The target is a MaoC-like domain-containing protein from Candidatus Lokiarchaeota archaeon, possibly one domain of a longer chain: MNETSFKVENLTVGQELPSYSVKVESKIYRRYNRLIREINPIHLNKSYAQKLGFENIVVAGNFLFTFIPKWILDWIPIPSALKKATVYFENPVYPDEEIIHKGTIQEIEELSGQIKVICEYHVEKGDGTPTSKGKIILNFKK

The starting binder, a nanobody numbered sequentially along the chain shown: QVQLVESGGGLVQAGGSLRLSCAASGSISSFIEVGWYRQAPGKQRELVAAIFNDFIEAYADSVKGRFTLSRDNAKNTVYLQMNSLKPEDTAVYYCNVEKRRQYWGQGTQVTVSS

The two are predicted to dock like this:
Amino acid sequence: MNETSFKVENLTVGQELPSYSVKVESKIYRRYNRLIREINPIHLNKSYAQKLGFENIVVAGNFLFTFIPKWILDWIPIPSALKKATVYFENPVYPDEEIIHKGTIQEIEELSGQIKVICEYHVEKGDGTPTSKGKIILNFKK
Amino acid sequence: QVQLVESGGGLVQAGGSLRLSCAASGSISSFIEVGWYRQAPGKQRELVAAIFNDFIEAYADSVKGRFTLSRDNAKNTVYLQMNSLKPEDTAVYYCNVEKRRQYWGQGTQVTVSS
Repeated sequence: MNETSFKVENLTVGQELPSYSVKVESKIYRRYNRLIREINPIHLNKSYAQKLGFENIVVAGNFLFTFIPKWILDWIPIPSALKKATVYFENPVYPDEEIIHKGTIQEIEELSGQIKVICEYHVEKGDGTPTSKGKIILNFKK
Repeated sequence: QVQLVESGGGLVQAGGSLRLSCAASGSISSFIEVGWYRQAPGKQRELVAAIFNDFIEAYADSVKGRFTLSRDNAKNTVYLQMNSLKPEDTAVYYCNVEKRRQYWGQGTQVTVSS
């Protein structure tokens, strides 16, 4: 890789982002729950979640969101560019499931010496089940 | 210890709008999560909208396009703009912040009449 290989002018509307897959490891998720003092039993107690019709405890959205910056920074290693993400929940994610992040550049806007890139994305399980979707907003200085 | 004060709830007709406010006793930019949950009678408390790690805005799918979260870090206040309200939005709305533990406000009632 050159010293700085990324150039914002090479981005185009309709371009697909590199996909990003991660396994939601049960041991790591349980440690996260302890650190944040999670209290919602749907995230902690399998029997409770099963009585509500879920397969297992449901992985909390706040844990799942930690993968978004990782995904984007693997693609574009400019932390200051990642300005905002929106997330809309669709289906639950369970521990030890693999989730896959996929996205597309939907809009590139140049304004006041800055370049704004809007990506739409979705997250799905290995079997194609959608789990969440949203937008990612990147901002670059010219 | 974090103190949270909600305001802005009330009775509104379907299709109407309300803006909820939550004032925090400490800096809201220091929290992992700042946002709103709601609980209707006989239902579990559910996420409505929240900001995570200062840049992720998460919403329940049921409020997509109708509710907008915002914040004013100088005033340590988070807002929920609720447009196109429906009777099913009727609930007690709770401000929530998370750092090393979760903190909750007392709740503000939102009632949407048909």

Every structure and every binding outcome described here comes from computation; nothing was measured in a laboratory.

The first candidate carries F55L, a substitution in CDR2, and it scores level with the parent, which here is the starting nanobody. In the parent, the F55 ring rests against the target's P69, L82 and K84, while its backbone hydrogen-bonds with the backbone of A85. L55 keeps that backbone bond and touches L82 and K83 instead. Both side chains are greasy and fairly large, which probably explains why the exchange is harmless. The parent stays as it was, with F55.

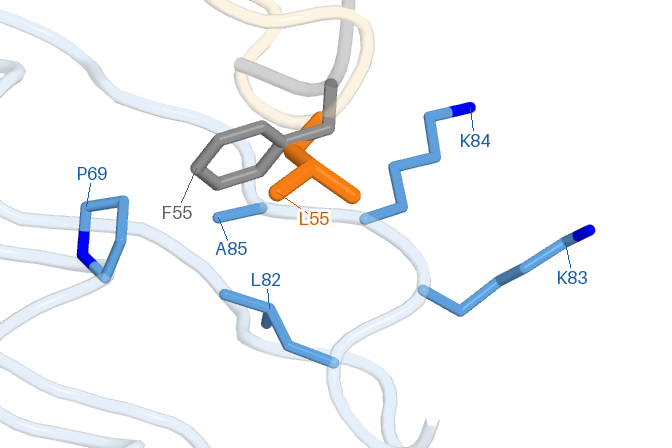
F55L in close-up, with the old side chain gray, the new one orange and target residues P69, L82, K83, K84 and A85 blue. These views use one predicted model apiece and draw its polar contacts as dashes; only those that persist from model to model count as bonds in the text.

Next comes F52E, also in CDR2, and this candidate scores below the parent. F52 lies against N62 and F65 on a target helix. With glutamate there, the model settles on no reliable placement, so the new contacts cannot be read. A likely reason for the loss is that a charged side chain is a poor partner for the F65 ring. F52 remains in the parent.

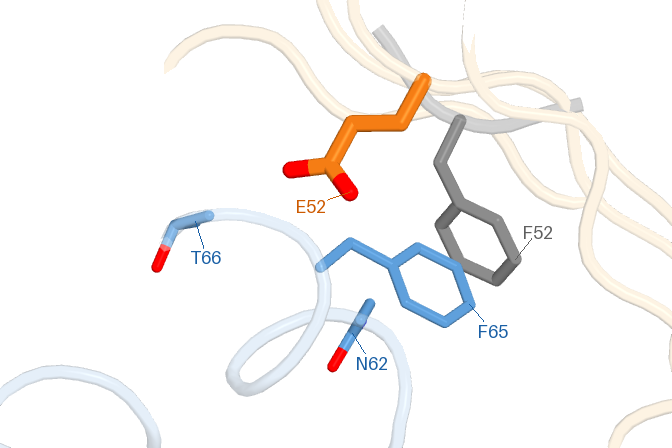
F52E in close-up, with target residues N62, F65 and T66.

Another candidate combines F52L + E98I, one substitution in CDR2 and one in CDR3, and is predicted to strengthen binding. L52 covers the same two target residues as F52 did, N62 and F65. At position 98, the glutamate only grazes I36 and N62, whereas I98 nestles against I36. Swapping a charge for a greasy side chain beside an isoleucine plausibly helps, but the two substitutions arrive together, so their shares cannot be separated. Q44, in the framework, loses its hydrogen bond to the target's Y48 without spoiling the result. This candidate becomes the new parent.

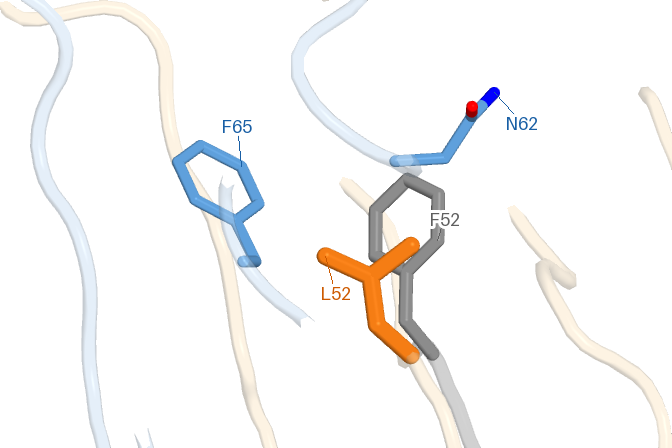
F52L in close-up, with target residues N62 and F65.

Y59R + R100S pairs a CDR2 substitution with one in CDR3, and the modelled interaction gets weaker. In the parent, Y59 joins its backbone to the backbones of V87 and F89 on a target strand and lays its ring on Y88. In the candidate the nanobody sits differently on the target, and R59 has only a backbone hydrogen bond to Y48. R100 merely brushed L35 and I36, and S100 has no lasting target contact. Losing the tyrosine's strand pairing and ring contact may account for much of the drop, though the pair was never split. The parent keeps Y59 and R100.

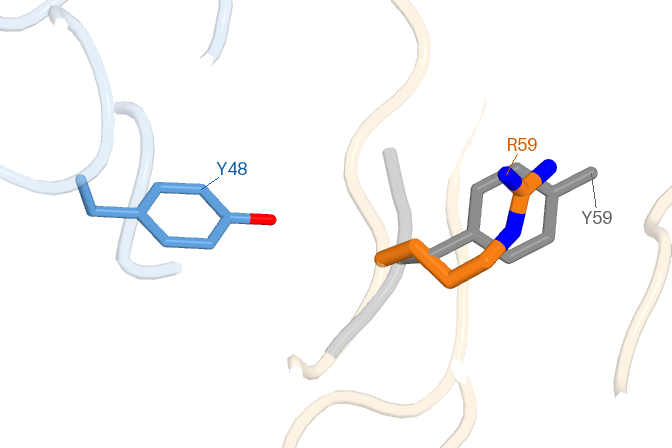
Y59R in close-up, the old binder laid onto the new pose, with target residue Y48.

R100G changes the same CDR3 position by itself, and the candidate is superior to the parent by the score. R100 makes only glancing contact with L35 and I36, and G100 does no more. The visible gains lie elsewhere on the binder: E33 now packs against the target's N62, Q44 against I42, and A60 against F89. Removing a bulky, charged side chain that was earning little may let the rest of the nanobody settle closer, though that is an inference. G100 is carried forward.

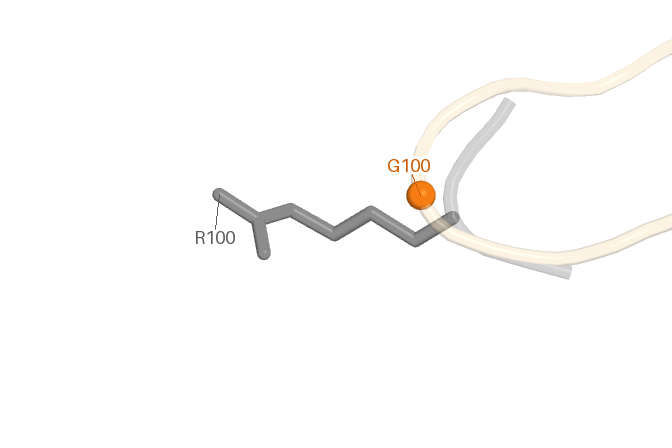
R100G in close-up, where no target residue is near enough to be drawn.

The following candidate makes four substitutions at once, I32F + E33Q + L52I + R101G, and is predicted to be a better binder than its parent. In CDR1, I32 has no steady target contact, while F32 reaches Y32, N62 and T66. Q33 keeps the hydrogen bond to N62 that E33 made, now without a negative charge. I52 in CDR2 holds the same ground as L52, against N62 and F65. In CDR3, R101 leans on I36 and on R37, a residue of like charge; G101 only skims that area. The new aromatic contact and the relief of repulsion are both reasonable explanations, but nothing here tells which substitution matters. All four pass into the parent.

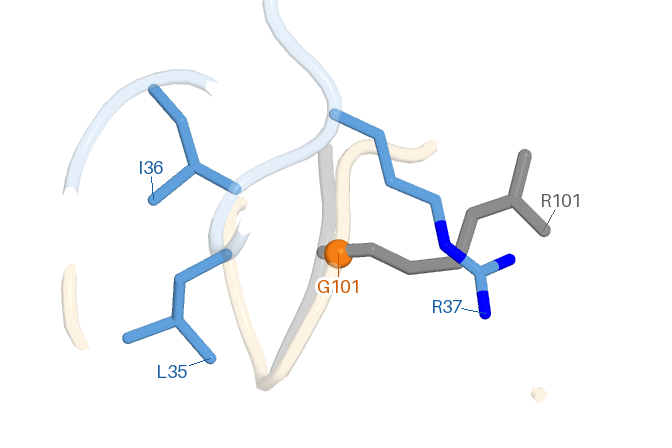
R101G in close-up, with target residues L35, I36 and R37.

With F55Y + E57T, both in CDR2, the candidate scores far below the parent. F55 packs on P69, L82, K84 and A85 and pairs its backbone with A85. E57 forms a salt bridge with the target's K84 and shares backbone hydrogen bonds with A85 and V87. The model offers no trustworthy position for either new residue. Threonine carries no charge, so the attraction to K84 must go, which may be part of the damage; how much the added tyrosine hydroxyl contributes is unknown. F55 and E57 both stay.

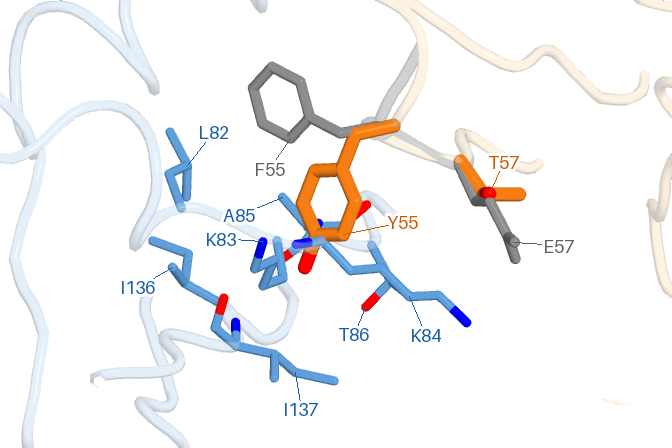
F55Y and E57T in close-up, the variant laid onto the earlier design's pose, with target residues L82, K83, K84, A85, T86, I136 and I137.

A58I, again in CDR2, is predicted to be strongly harmful. The parent's small A58 fits against two target rings, F65 and F89. I58 still meets F65 but no longer F89, and the neighboring Y59 loses its backbone hydrogen bond with F89. The simplest reading is one of size: the larger side chain seems to crowd a tight spot and disturb the strand pairing beside it. A58 is retained.

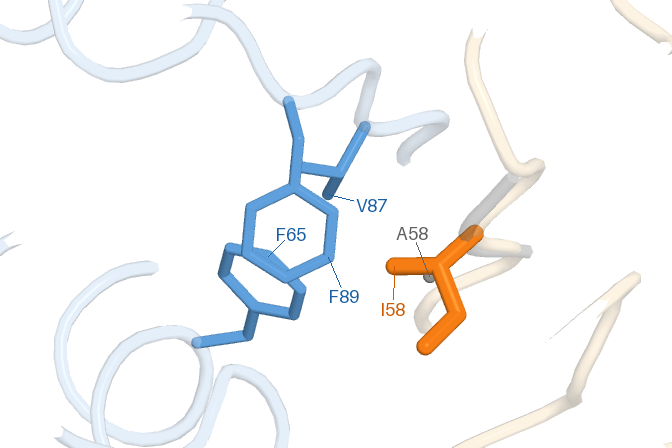
A58I in close-up, with target residues F65, V87 and F89.

The candidate with N53L, a CDR2 substitution, scores above the parent. N53 does little more than graze P69, whereas L53 packs against T66, on the same helix as N62 and F65. A60, in the framework, also regains its contact with F89. Leucine is greasier than asparagine and gives up less on leaving water, a plausible source of the predicted gain. L53 joins the parent.

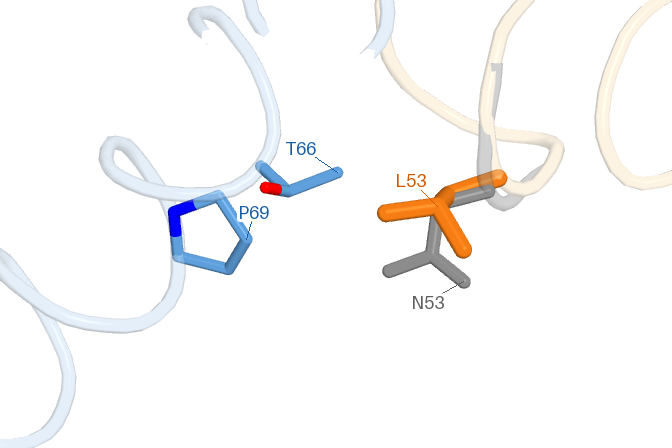
N53L in close-up, with target residues T66 and P69.

F55D + I56L alters two adjacent CDR2 positions, and the modelled interaction becomes far weaker. In the parent, F55 touches P69, L82, K83, K84 and A85 and keeps its backbone bond with A85, while I56 packs on F65. Neither new side chain is placed with confidence. Aspartate might have been expected to suit the two lysines, yet it is small and charged and cannot replace the greasy contact of phenylalanine, which may be why the candidate fails. The part played by I56L is not isolated. The parent goes on with F55 and I56.

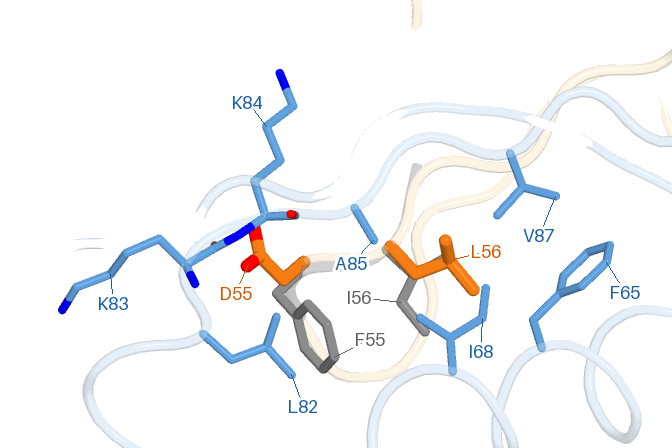
F55D and I56L in close-up, the variant laid onto the earlier design's pose, with target residues F65, I68, L82, K83, K84, A85 and V87.

F32L returns to CDR1, and its candidate is on a par with the parent by the score. F32 packs on Y32, N62 and T66 of the target; L32 holds on to Y32 alone. The narrower contact costs nothing in the prediction, so an aromatic ring is apparently not essential here, and a greasy side chain may be enough. The parent nevertheless keeps F32.

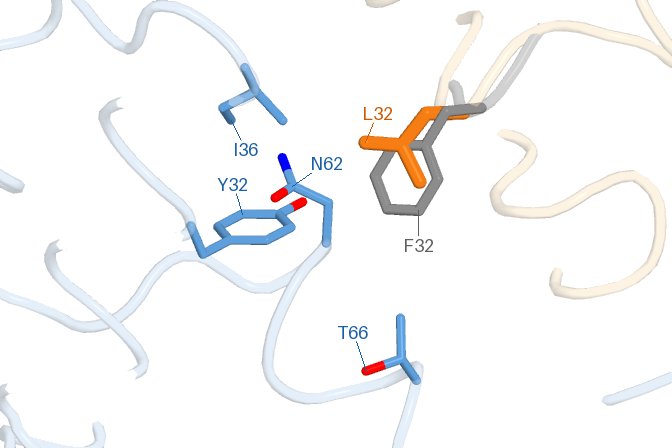
F32L in close-up, with target residues Y32, I36, N62 and T66.

L53V + A58V, both in CDR2, gives a candidate far inferior to the parent by the score. V53 slips off T66 and only skims P69. V58 touches both F65 and F89, more than A58 does, but its surroundings suffer: L47 and A60 lose their packing on F89, and Y59 loses its backbone bond there. Two small gains, a hydrogen bond from Q44 to Y48 and contact between I56 and V87, do not make up for this. The extra bulk at position 58 is a likely culprit, in keeping with A58I, but L53V may contribute. Neither substitution is adopted.

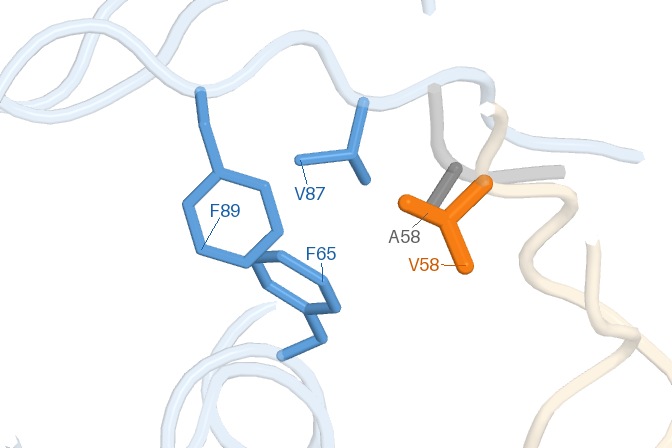
A58V in close-up, with target residues F65, V87 and F89.

I56V trims one CDR2 side chain slightly, and it is predicted to weaken binding. V56 actually touches more of the target than I56 does, adding I68 and V87 to F65. Meanwhile E57 loses its salt bridge with K84, and A60 comes away from F89. Losing that pairing of opposite charges could outweigh the added contacts. I56 stays in the parent.

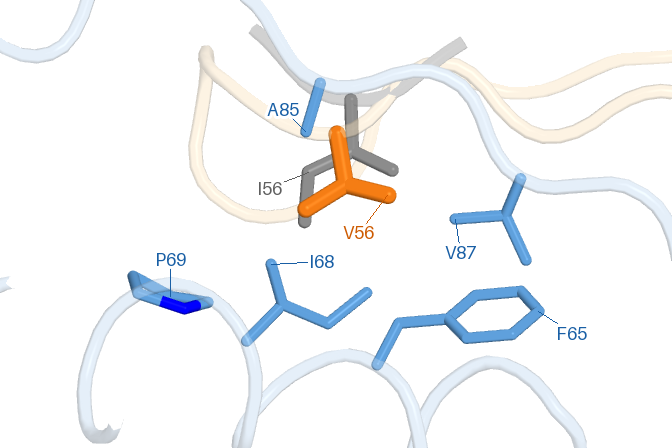
I56V in close-up, with target residues F65, I68, P69, A85 and V87.

A58L tests another larger side chain at position 58, and the candidate lands far below the parent. L58 reaches F65, V87 and F89, where A58 meets only F65. Even so, L47 and A60 lose contact with F89, and so does the backbone of Y59. Its own contacts grow while those around it fall away, which again suggests that bulk here pushes neighbors out of place. A58 holds its position.

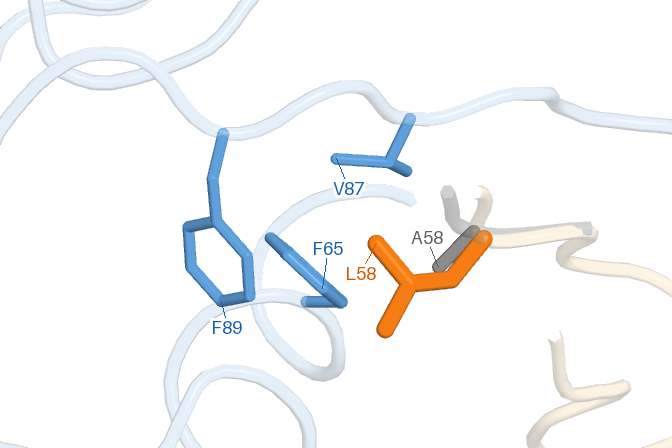
A58L in close-up, with target residues F65, V87 and F89.

Q102R, in CDR3, is predicted to be harmful. Q102 barely meets I36, R37 and E38 of the target, while R102 builds a salt bridge with E38. On that evidence one would expect a gain, so the contacts do not explain the outcome. The nearby R37, positive like the new arginine, may offset some of the benefit. Q102 remains.

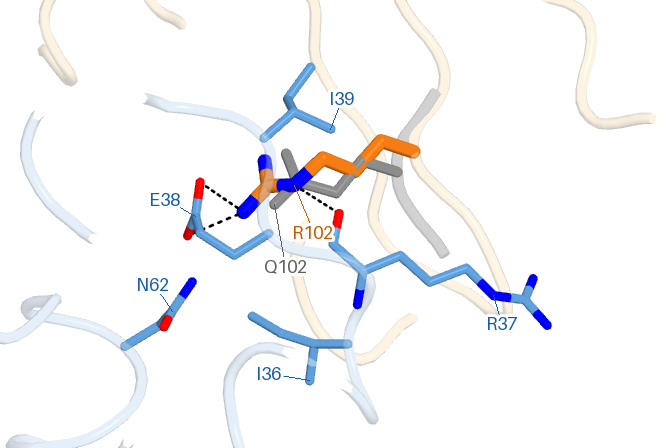
Q102R in close-up, with target residues I36, R37, E38, I39 and N62.

The overall best is therefore the candidate that introduced N53L, which scores far above the starting nanobody. It differs from the start by I32F, E33Q, F52I, N53L, E98I, R100G and R101G: QVQLVESGGGLVQAGGSLRLSCAASGSISSFFQVGWYRQAPGKQRELVAAIILDFIEAYADSVKGRFTLSRDNAKNTVYLQMNSLKPEDTAVYYCNVIKGGQYWGQGTQVTVSS

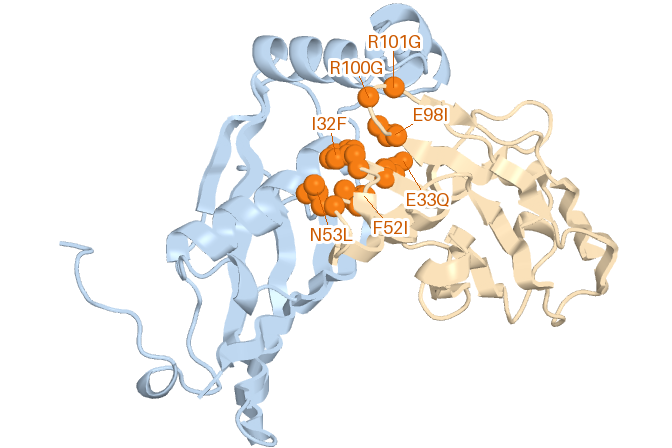
The whole final complex, target pale blue and binder pale orange, with the side chains that differ from the start shown as orange spheres.

Taken together, the predictions favor a binder that lays CDR2 along the target's strand from K83 to F89 and presses greasy side chains onto the helix holding N62, F65 and T66. Position 52 wants a greasy residue: phenylalanine, leucine and isoleucine all appear in favorable designs, and glutamate does not suit it. Leucine at 53 is favored over asparagine. Position 55 wants greasy bulk, and phenylalanine and leucine serve equally well; tyrosine and aspartate appear only in pairs that fare badly, so the blame is shared. Isoleucine at 56 is preferred to valine.

Position 58 should stay small, since isoleucine and leucine each do great harm alone and valine does so in company. E57, facing K84, and Y59, pairing with the strand, look worth keeping, although each was changed only alongside another residue.

In CDR1, position 32 accepts phenylalanine or leucine. In CDR3, the predictions lean away from positive charge near R37: glycine is favored at 100, arginine is disfavored at 102, and glycine at 101 belongs to a successful group. Isoleucine at 98, facing I36, also comes from a favorable pair. The broader lesson is that a new contact, even a salt bridge, is no guarantee of a better prediction, and that its effect on neighboring contacts deserves equal attention.